A minibinder for CueR, mutation by mutation

The starting design is a 65-residue minibinder with three helices, modelled against the HTH-type transcriptional regulator CueR from Betaproteobacteria.

Target sequence: MSTTYSISDLAKEFDLTTRAIRFYEDLGLLQPERTGPGGRNRVYSGRDRTRLKLTLRAKRLGLSLTEAKDIIEMYDSPRDTGAQLQKFLDVLAAHRKQVEEQMADLQANLDEIKVHQREAKALLAKSELKISKPAAKTPTAKPAAKAAGKKTA

Starting design: SRAEVERLLRQFRRRFGADFGSDVREVIAEVRRALDDGDISADEGIARVRSLKTKFAMASILLSL

Folding the sequences together gives this model.
């Protein structure tokens, strides 16, 4: 019932080169069984597929190689669940801090945009006043019959 | 009891099987084999499935971040 994967299967599924997968194996993040002449064939388990998923996630979270290995060890270990939960909490705390920093940066950008909007609106209002003020829409009066000669009688 | 272990394994597979595929099938087979061979008791089987649920829950959360 166990499904196994070739290096090509994993490369295709996760859009990786086979070189990248071999690199992760060299770092101890994947542990395929070696078969065939000289151990040339790599047979990856479902566990290896999950290890690869976790490795790629750790990379996207900006974790160091040591931190990525801690995540894989947390997942693999038969050891005390309490220690694993503490490591997990540490990873969540680091990610929370990253998200909070991104929120602060976005808030600063938003505040700056609001300032520039107020400035632009003030400039627009000034520009509209200038356009309205110099537009004397009343035409010049047509020449009245020479103003001096105007006599009401 | 062995029936309780099997119930917990069905819950585990239902919860994590789609996302973890053959990894879930592999660990279920390992628990069943250990019970069949007498390497673990039913109580030890229950404890092992509970540990697996915690580990897969943690992995699931990390993969969703």
């Amino acid at each position: 019932m166990s499904t196994t994967y070739s290096i090509s299967d994993l490369a295709k599924e996760f859009d990786l080169t086979t070189r990248a997968i071999r690199f992760y194996e060299d770092l101890g993040l994947l542990q395929p069984e070696r078969t065939g002449p000289g151990g040339r064939n790599r047979v990856y388990s479902g566990r290896d597929r999950t290890r690869l998923k976790l490795t790629l996630r750790a990379k996207r979270l900006g974790l160091s190689l040591t931190e990525a290995k801690d995540i894989i060890e947390m997942y693999d270990s038969p050891r005390d669940t309490g220690a694993q939960l503490q490591k997990f909490l540490d990873v969540l705390a680091a990610h929370r801090k990253q998200v909070e920093e991104q929120m602060a940066d976005l808030q600063a950008n938003l505040d700056e945009i609001k300032v520039h909007q107020r400035e632009a609106k003030a400039l627009l209002a000034k520009s509209e006043l200038k356009i309205s003020k110099p537009a004397a829409k009343t035409p010049t009066a047509k020449p009245a019959a020479k103003a001096a000669g105007k006599k009401t009688a | 009891s062995r029936a309780e272990v099997e119930r917990l394994l069905r819950q585990f597979r239902r919860r994590f099987g789609a996302d973890f595929g053959s990894d879930v099938r592999e660990v279920i087979a390992e628990v069943r084999r250990a019970l069949d061979d007498g390497d673990i008791s039913a109580d030890e089987g229950i404890a092992r499935v509970r540990s697996l649920k915690t580990k897969f829950a943690m992995a699931s959360i990390l993969l969703s971040l």

All structures and binding effects described here are computed, not measured.

The binder's first helix rests Phe20 on target Thr50. Its second helix brings Asp23 and Glu26 to target Gly46 and Arg47. The third supplies most of the hydrophobic contact: binder Phe56 lies on target Tyr75, binder Met58, Ile61 and Leu62 gather around target Phe88, and binder Ala59 and Leu63 meet target Leu54. At the end of the binder, the backbones of Leu63 and Leu65 form hydrogen bonds with target Arg57.

Each mutant is made from the best design so far, called the parent sequence, and is compared with it. Mutations always refer to the binder.

1. F20E puts a carboxylate in place of the helix 1 ring that rests on target Thr50. The mutant ranks far lower than the starting design and is dropped. It has no reliable bound model, so its contacts cannot be read. A plausible inference is that the ring covers the threonine's methyl group, whereas a charged side chain offers less nonpolar surface and is costly to remove from water.

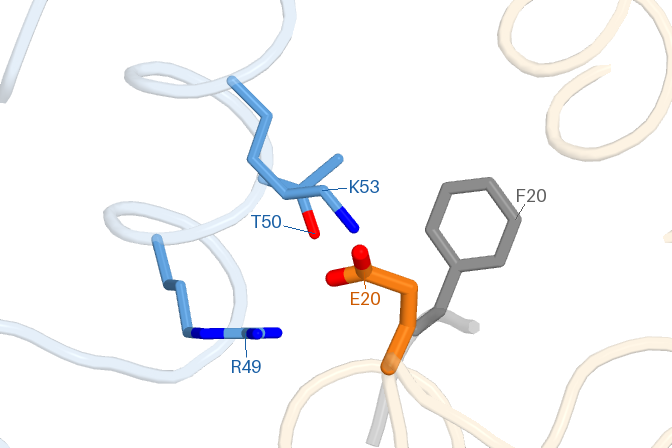
F20E is overlaid on the parent's pose near target Arg49, Thr50 and Lys53, with the old side chain gray, the new one orange and target residues blue. Only one of the repeated predictions is pictured each time, with dashes for its possible hydrogen bonds; the text counts only contacts that most of the models share.

2. V27R lengthens a helix 2 residue that only grazes target Arg47. The mutation is expected to enhance affinity and joins the parent sequence. Binder Arg27 lies against target Arg47 and hydrogen-bonds to both the side chain and the backbone of target Tyr75. Two positive charges end up close together, but the advantage of a long, polar side chain apparently outweighs their repulsion.

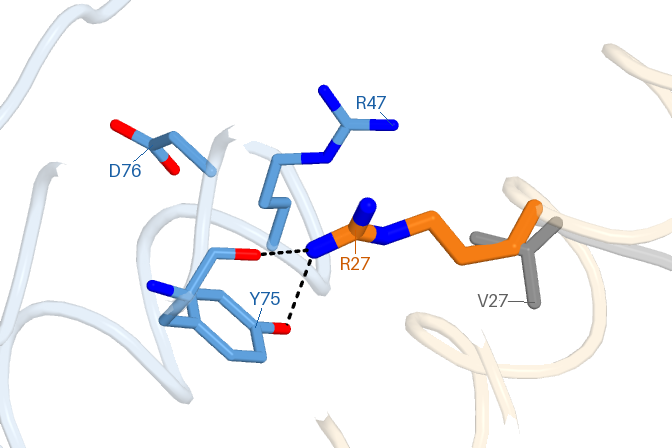
V27R is shown with target Arg47, Tyr75 and Asp76.

3. R27I exchanges that arginine, with its contacts to target Arg47 and Tyr75, for a branched hydrocarbon. This mutant scores below the parent sequence, so the arginine stays. Isoleucine still leans on target Arg47, but its side chain cannot form hydrogen bonds. Taken with the original valine, this suggests that branched nonpolar residues are a poor match for these polar surroundings.

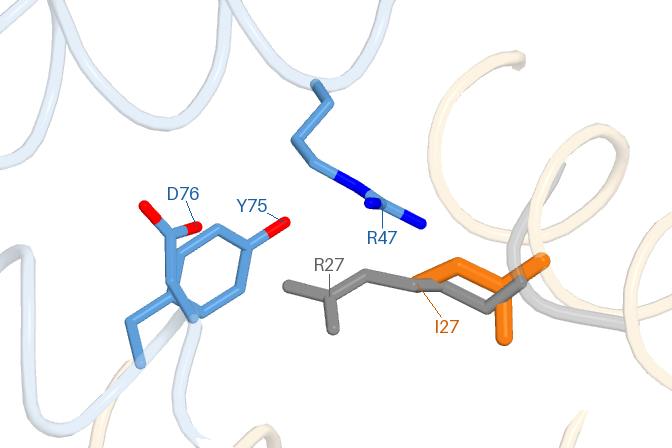
R27I appears beside target Arg47, Tyr75 and Asp76.

4. D23K reverses the charge of a helix 2 residue that nestles against target Gly46 and Arg47 and hydrogen-bonds to target Thr50 and Tyr75. The change is predicted to be very harmful and is not kept. No dependable pose emerges. Lysine probably fails because it cannot accept hydrogen bonds from the two hydroxyls, needs more room and brings positive charge toward target Arg47.

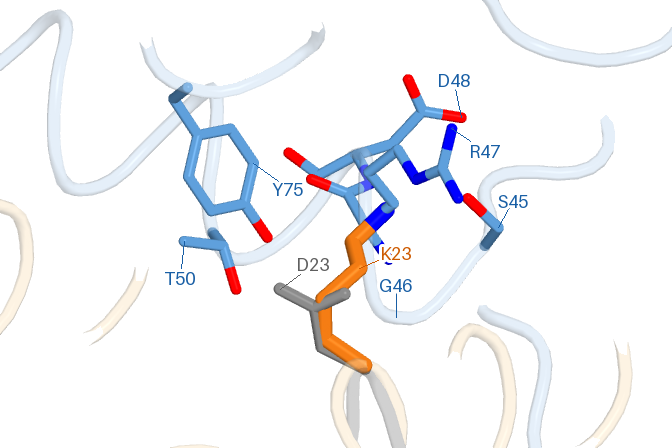
D23K is laid onto the parent's pose among target Gly46, Arg47, Thr50 and Tyr75.

5. K55R alters a helix 3 lysine that, in the current parent sequence, touches target Ser77, hydrogen-bonds to the backbone of target Arg79 and forms a salt bridge with target Asp80. The mutant ranks higher, and K55R is carried forward. Arginine hydrogen-bonds to the backbone of target Tyr75 and Asp76 and lies along target Tyr75, Ser77 and Pro78. Binder Arg27 meanwhile trades its bond to the target Tyr75 backbone for packing against that residue. Since the charge is unchanged, the gain likely reflects how the flat guanidinium group fits this loop.

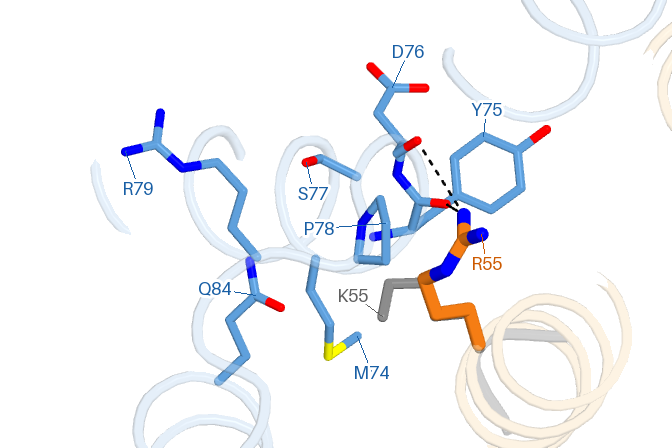
K55R is shown along target residues Met74 to Arg79, with target Gln84 nearby.

6. F20H/L65K changes both the ring on target Thr50 and the terminal leucine, which contacts target Leu61 and His95 while its backbone bonds to target Arg57. The pair is computed to be strongly unfavorable, and neither mutation is retained. The mutant cannot be placed on the target with confidence. Both changes make a nonpolar contact more polar, which may explain the loss, but their shares cannot be separated.

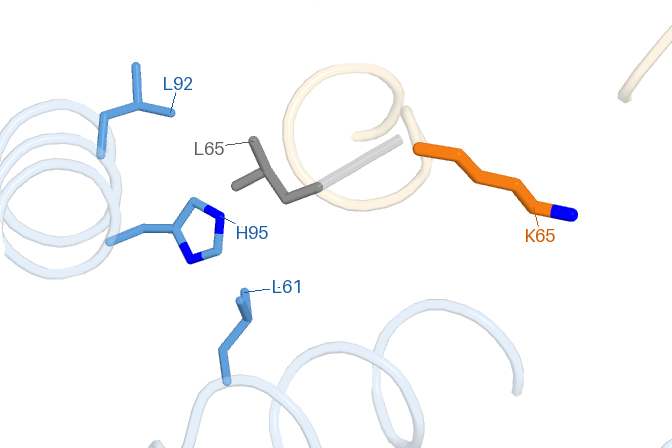
L65K is overlaid on the parent's pose beside target Leu61, Leu92 and His95.

7. L65P changes only the terminal leucine, the partner of target Arg57, Leu61 and His95. It is expected to reduce affinity, so leucine remains. Proline merely brushes target Arg57, losing both the backbone hydrogen bond and the side-chain packing. Its ring is probably too short and too constrained to stand in for leucine. New contacts elsewhere, including binder Thr54 against target Thr81 and Leu85, do not make up the difference.

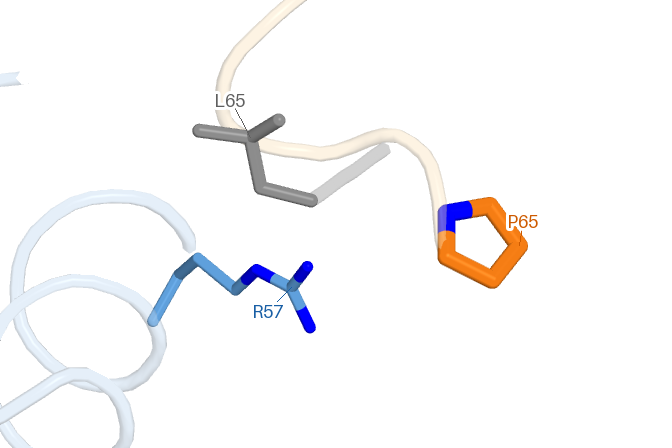
L65P is shown near target Arg57, with the parent binder laid onto the mutant's pose.

8. D19E/L62F alters a helix 1 aspartate at the fringe of target Arg49 and Lys53, along with a helix 3 leucine that touches target Ile71, Phe88 and Val91. The mutant scores above the parent sequence, and both mutations are kept. Binder Glu19 hardly reaches target Lys53. Binder Phe62 leaves target Phe88 but settles into a largely hydrophobic pocket formed by target Leu54, Arg57, Ala58, Leu61, Leu63, Ile71 and Val91. Fuller occupation of this pocket is a plausible explanation, although neither mutation is tested alone and the credit belongs to the pair.

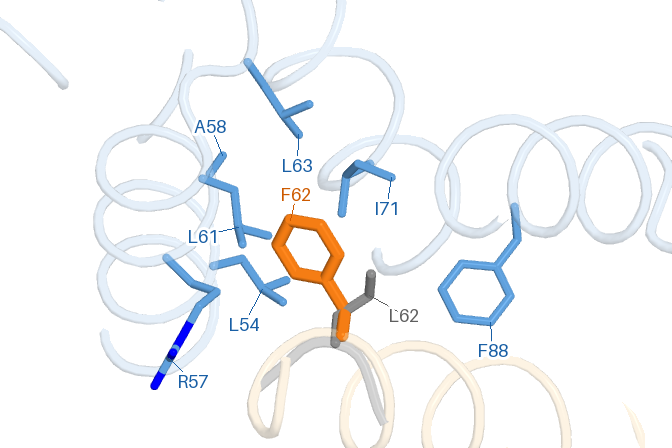
L62F is shown among target Leu54, Arg57, Ala58, Leu61, Leu63, Ile71 and Phe88.

9. E26Y replaces a helix 2 glutamate that touches target Ser45 and hydrogen-bonds to the backbone of target Gly46 and Arg47. The mutation is predicted to be harmful and is set aside. Tyrosine makes only glancing contact with target Ser2 and Arg47, and binder Leu65 loses its backbone bond to target Arg57. The glutamate's partners begin a target helix, where free backbone NH groups welcome a carboxylate, so the mutation probably removes a helix cap.

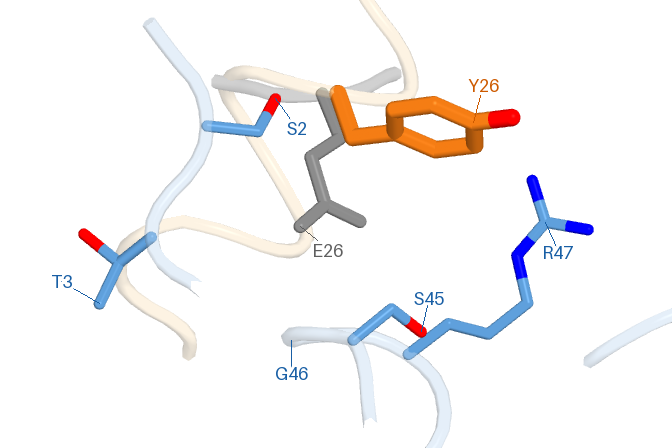
E26Y appears with target Ser2, Thr3, Ser45, Gly46 and Arg47.

10. R55Y substitutes an aromatic ring for the arginine that follows the target from Tyr75 to Pro78 and bonds to its backbone. The mutant scores far below the parent sequence, which stands. Tyrosine retains only the contact with target Pro78. Further along helix 3, binder Met58, Ile61 and Leu65 lose touch with target Leu85, Phe88 and Leu92, respectively. The rigid ring seems unable to follow the loop and may unsettle the helix as well.

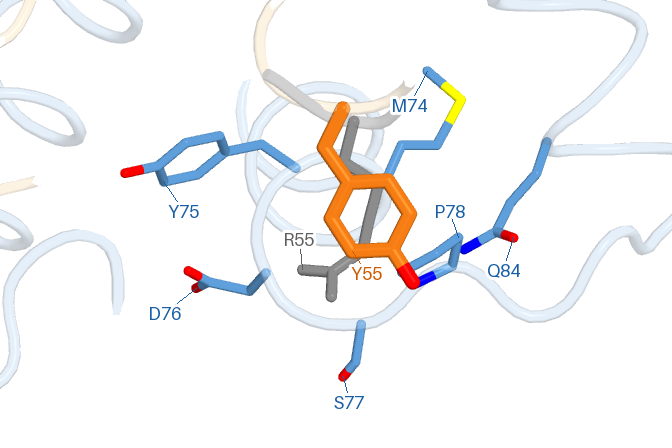
R55Y is shown beside target residues Met74 to Pro78 and Gln84.

11. F16Y adds a hydroxyl to a helix 1 ring that has no lasting contact with the target. It is predicted to be harmless but brings no clear gain, so the parent sequence is unchanged. The tyrosine also stays clear of the target, which presumably explains the lack of effect.

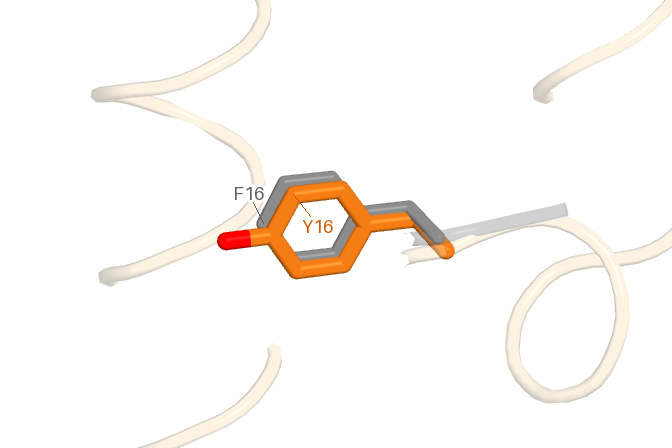
F16Y is shown with no target residue close enough to draw.

12. R55N shortens and neutralizes the arginine that bonds to the backbone of target Tyr75 and Asp76. The mutant ranks about level with the parent sequence, and arginine is retained. Asparagine rests on target Tyr75 and hydrogen-bonds to the backbone of target Ser77, while binder Arg27 gains a salt bridge to target Asp76. Positive charge thus appears dispensable at binder position 55. What may count is a backbone hydrogen bond combined with packing on target Tyr75, which arginine and asparagine achieve and lysine and tyrosine do not.

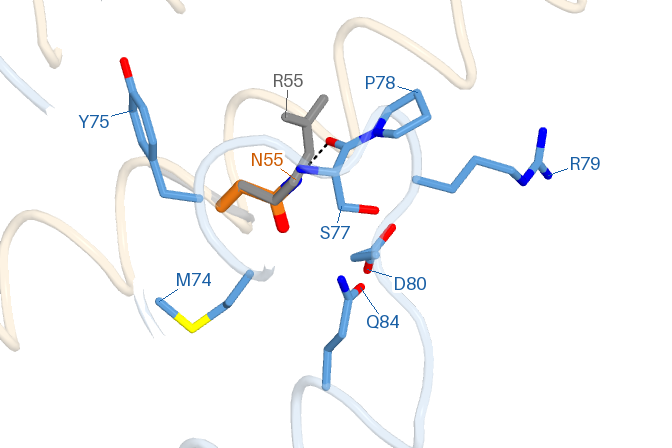
R55N is shown near target Met74, Tyr75 and Ser77 to Asp80.

13. F20Y/I61W enlarges two binder residues, the phenylalanine on target Thr50 and a helix 3 isoleucine on target Phe88. The combination is computed to be unfavorable and is dropped. The tyrosine still meets target Thr50, and the tryptophan reaches both target Phe88 and Leu92. However, binder Leu65 loses target Leu92, and binder Glu26 loses its bond to the backbone of target Arg47. The added bulk may displace existing contacts, though neither mutation can be blamed individually.

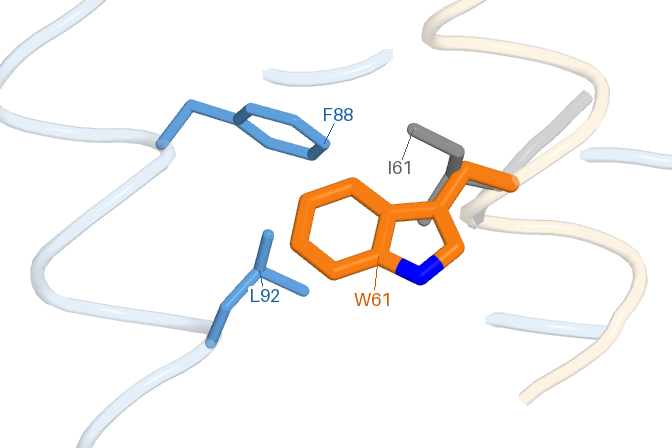
I61W appears with target Phe88 and Leu92.

14. E26Y/M58I removes the glutamate at the backbone of target Gly46 and Arg47 and replaces a helix 3 methionine lying on target Leu85 and Phe88. The pair is expected to reduce affinity greatly, and neither is kept. Tyrosine finds no stable partner, while isoleucine preserves both of methionine's contacts. Hydrogen bonds from binder Asp23 to target Thr50 and from binder Arg27 to the target Tyr75 side chain disappear, although other contacts form. The loss exceeds that of E26Y alone, suggesting that M58I adds a cost in this setting, one that its own contacts do not explain.

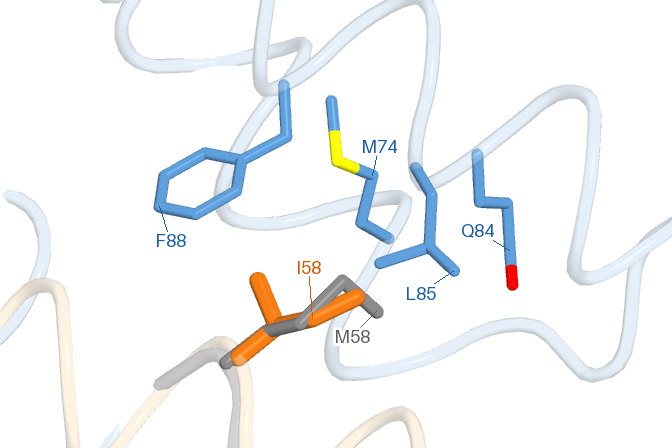
M58I is shown among target Met74, Gln84, Leu85 and Phe88.

15. L63D places an acid at the end of helix 3, where the binder's leucine lies against target Lys53 and Leu54 and bonds through its backbone to target Arg57. The mutant ranks lower, so leucine stays. Aspartate keeps the backbone bond and forms a salt bridge with target Lys53, but gives up the nonpolar packing. The ion pair probably cannot repay the cost of uncovering target Leu54 and partly desolvating a charge.

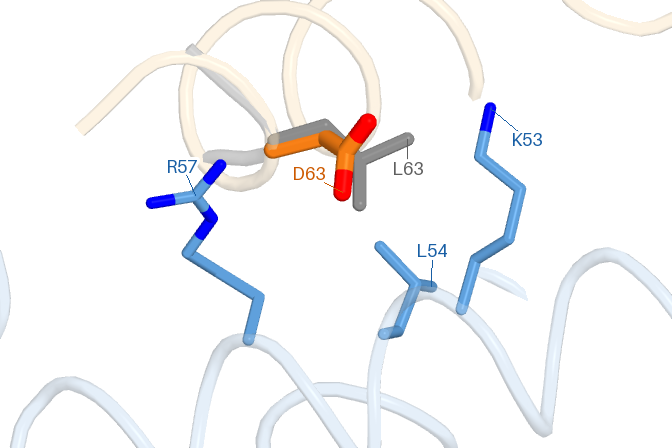
L63D is shown with target Lys53, Leu54 and Arg57.

16. R27Q removes the charge from the binder residue that lies against target Arg47 and hydrogen-bonds to target Tyr75. The mutant scores about the same as the parent sequence, which is retained. Glutamine only skims both partners, and binder Glu30 loses its salt bridge to target Arg47. Relief of charge repulsion may offset the lost contacts. Across the residues tried here, length and polarity seem to matter more than any single bond.

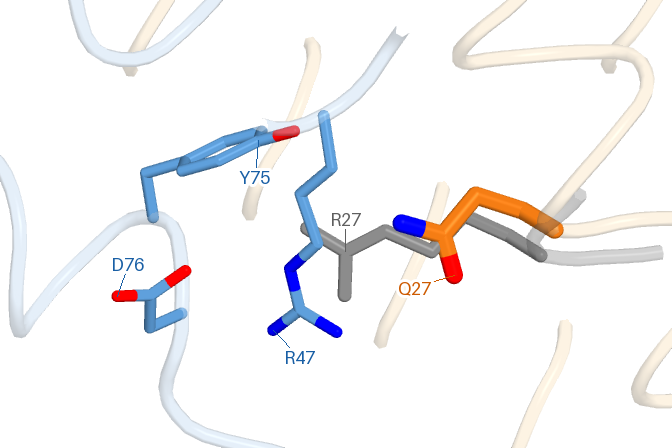
R27Q appears beside target Arg47, Tyr75 and Asp76.

The best design overall is mutant 8, which carries D19E/V27R/K55R/L62F. It ranks far higher than the starting design, and its interface is predicted with confidence.

Final design: SRAEVERLLRQFRRRFGAEFGSDVRERIAEVRRALDDGDISADEGIARVRSLKTRFAMASIFLSL

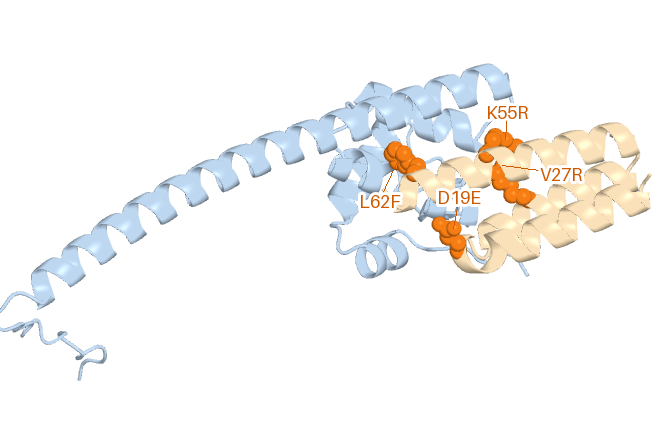
The whole final complex is shown with the target pale blue, the binder pale orange and the side chains that differ from the start as orange spheres.

The predictions favor a binder whose third helix presents hydrophobic side chains to CueR. These include phenylalanine at binder position 62, tested only alongside Glu19, in the pocket around target Ala58 and Ile71. Binder Met58 and Ile61 cover target Phe88, and leucines at binder positions 63 and 65 add packing while their backbones bond to target Arg57. On helix 1, phenylalanine remains the preferred residue at position 20, over target Thr50.

The polar part of the modelled interface calls for hydrogen-bond partners. It favors binder Asp23 for the hydroxyls of target Thr50 and Tyr75, and binder Glu26 for the backbone of target Gly46 and Arg47. Binder position 27 suits a long polar residue, arginine or glutamine, and position 55 suits arginine or asparagine, which can touch target Tyr75 while bonding to the nearby backbone.

On the binder, the predictions argue against acids at positions 20 and 63, lysine at 23, tyrosine at 26 or 55, branched hydrocarbons at 27 and proline at 65. Extra bulk or a new salt bridge is not expected to help simply by adding a contact, especially when existing packing or backbone hydrogen bonds are lost in exchange.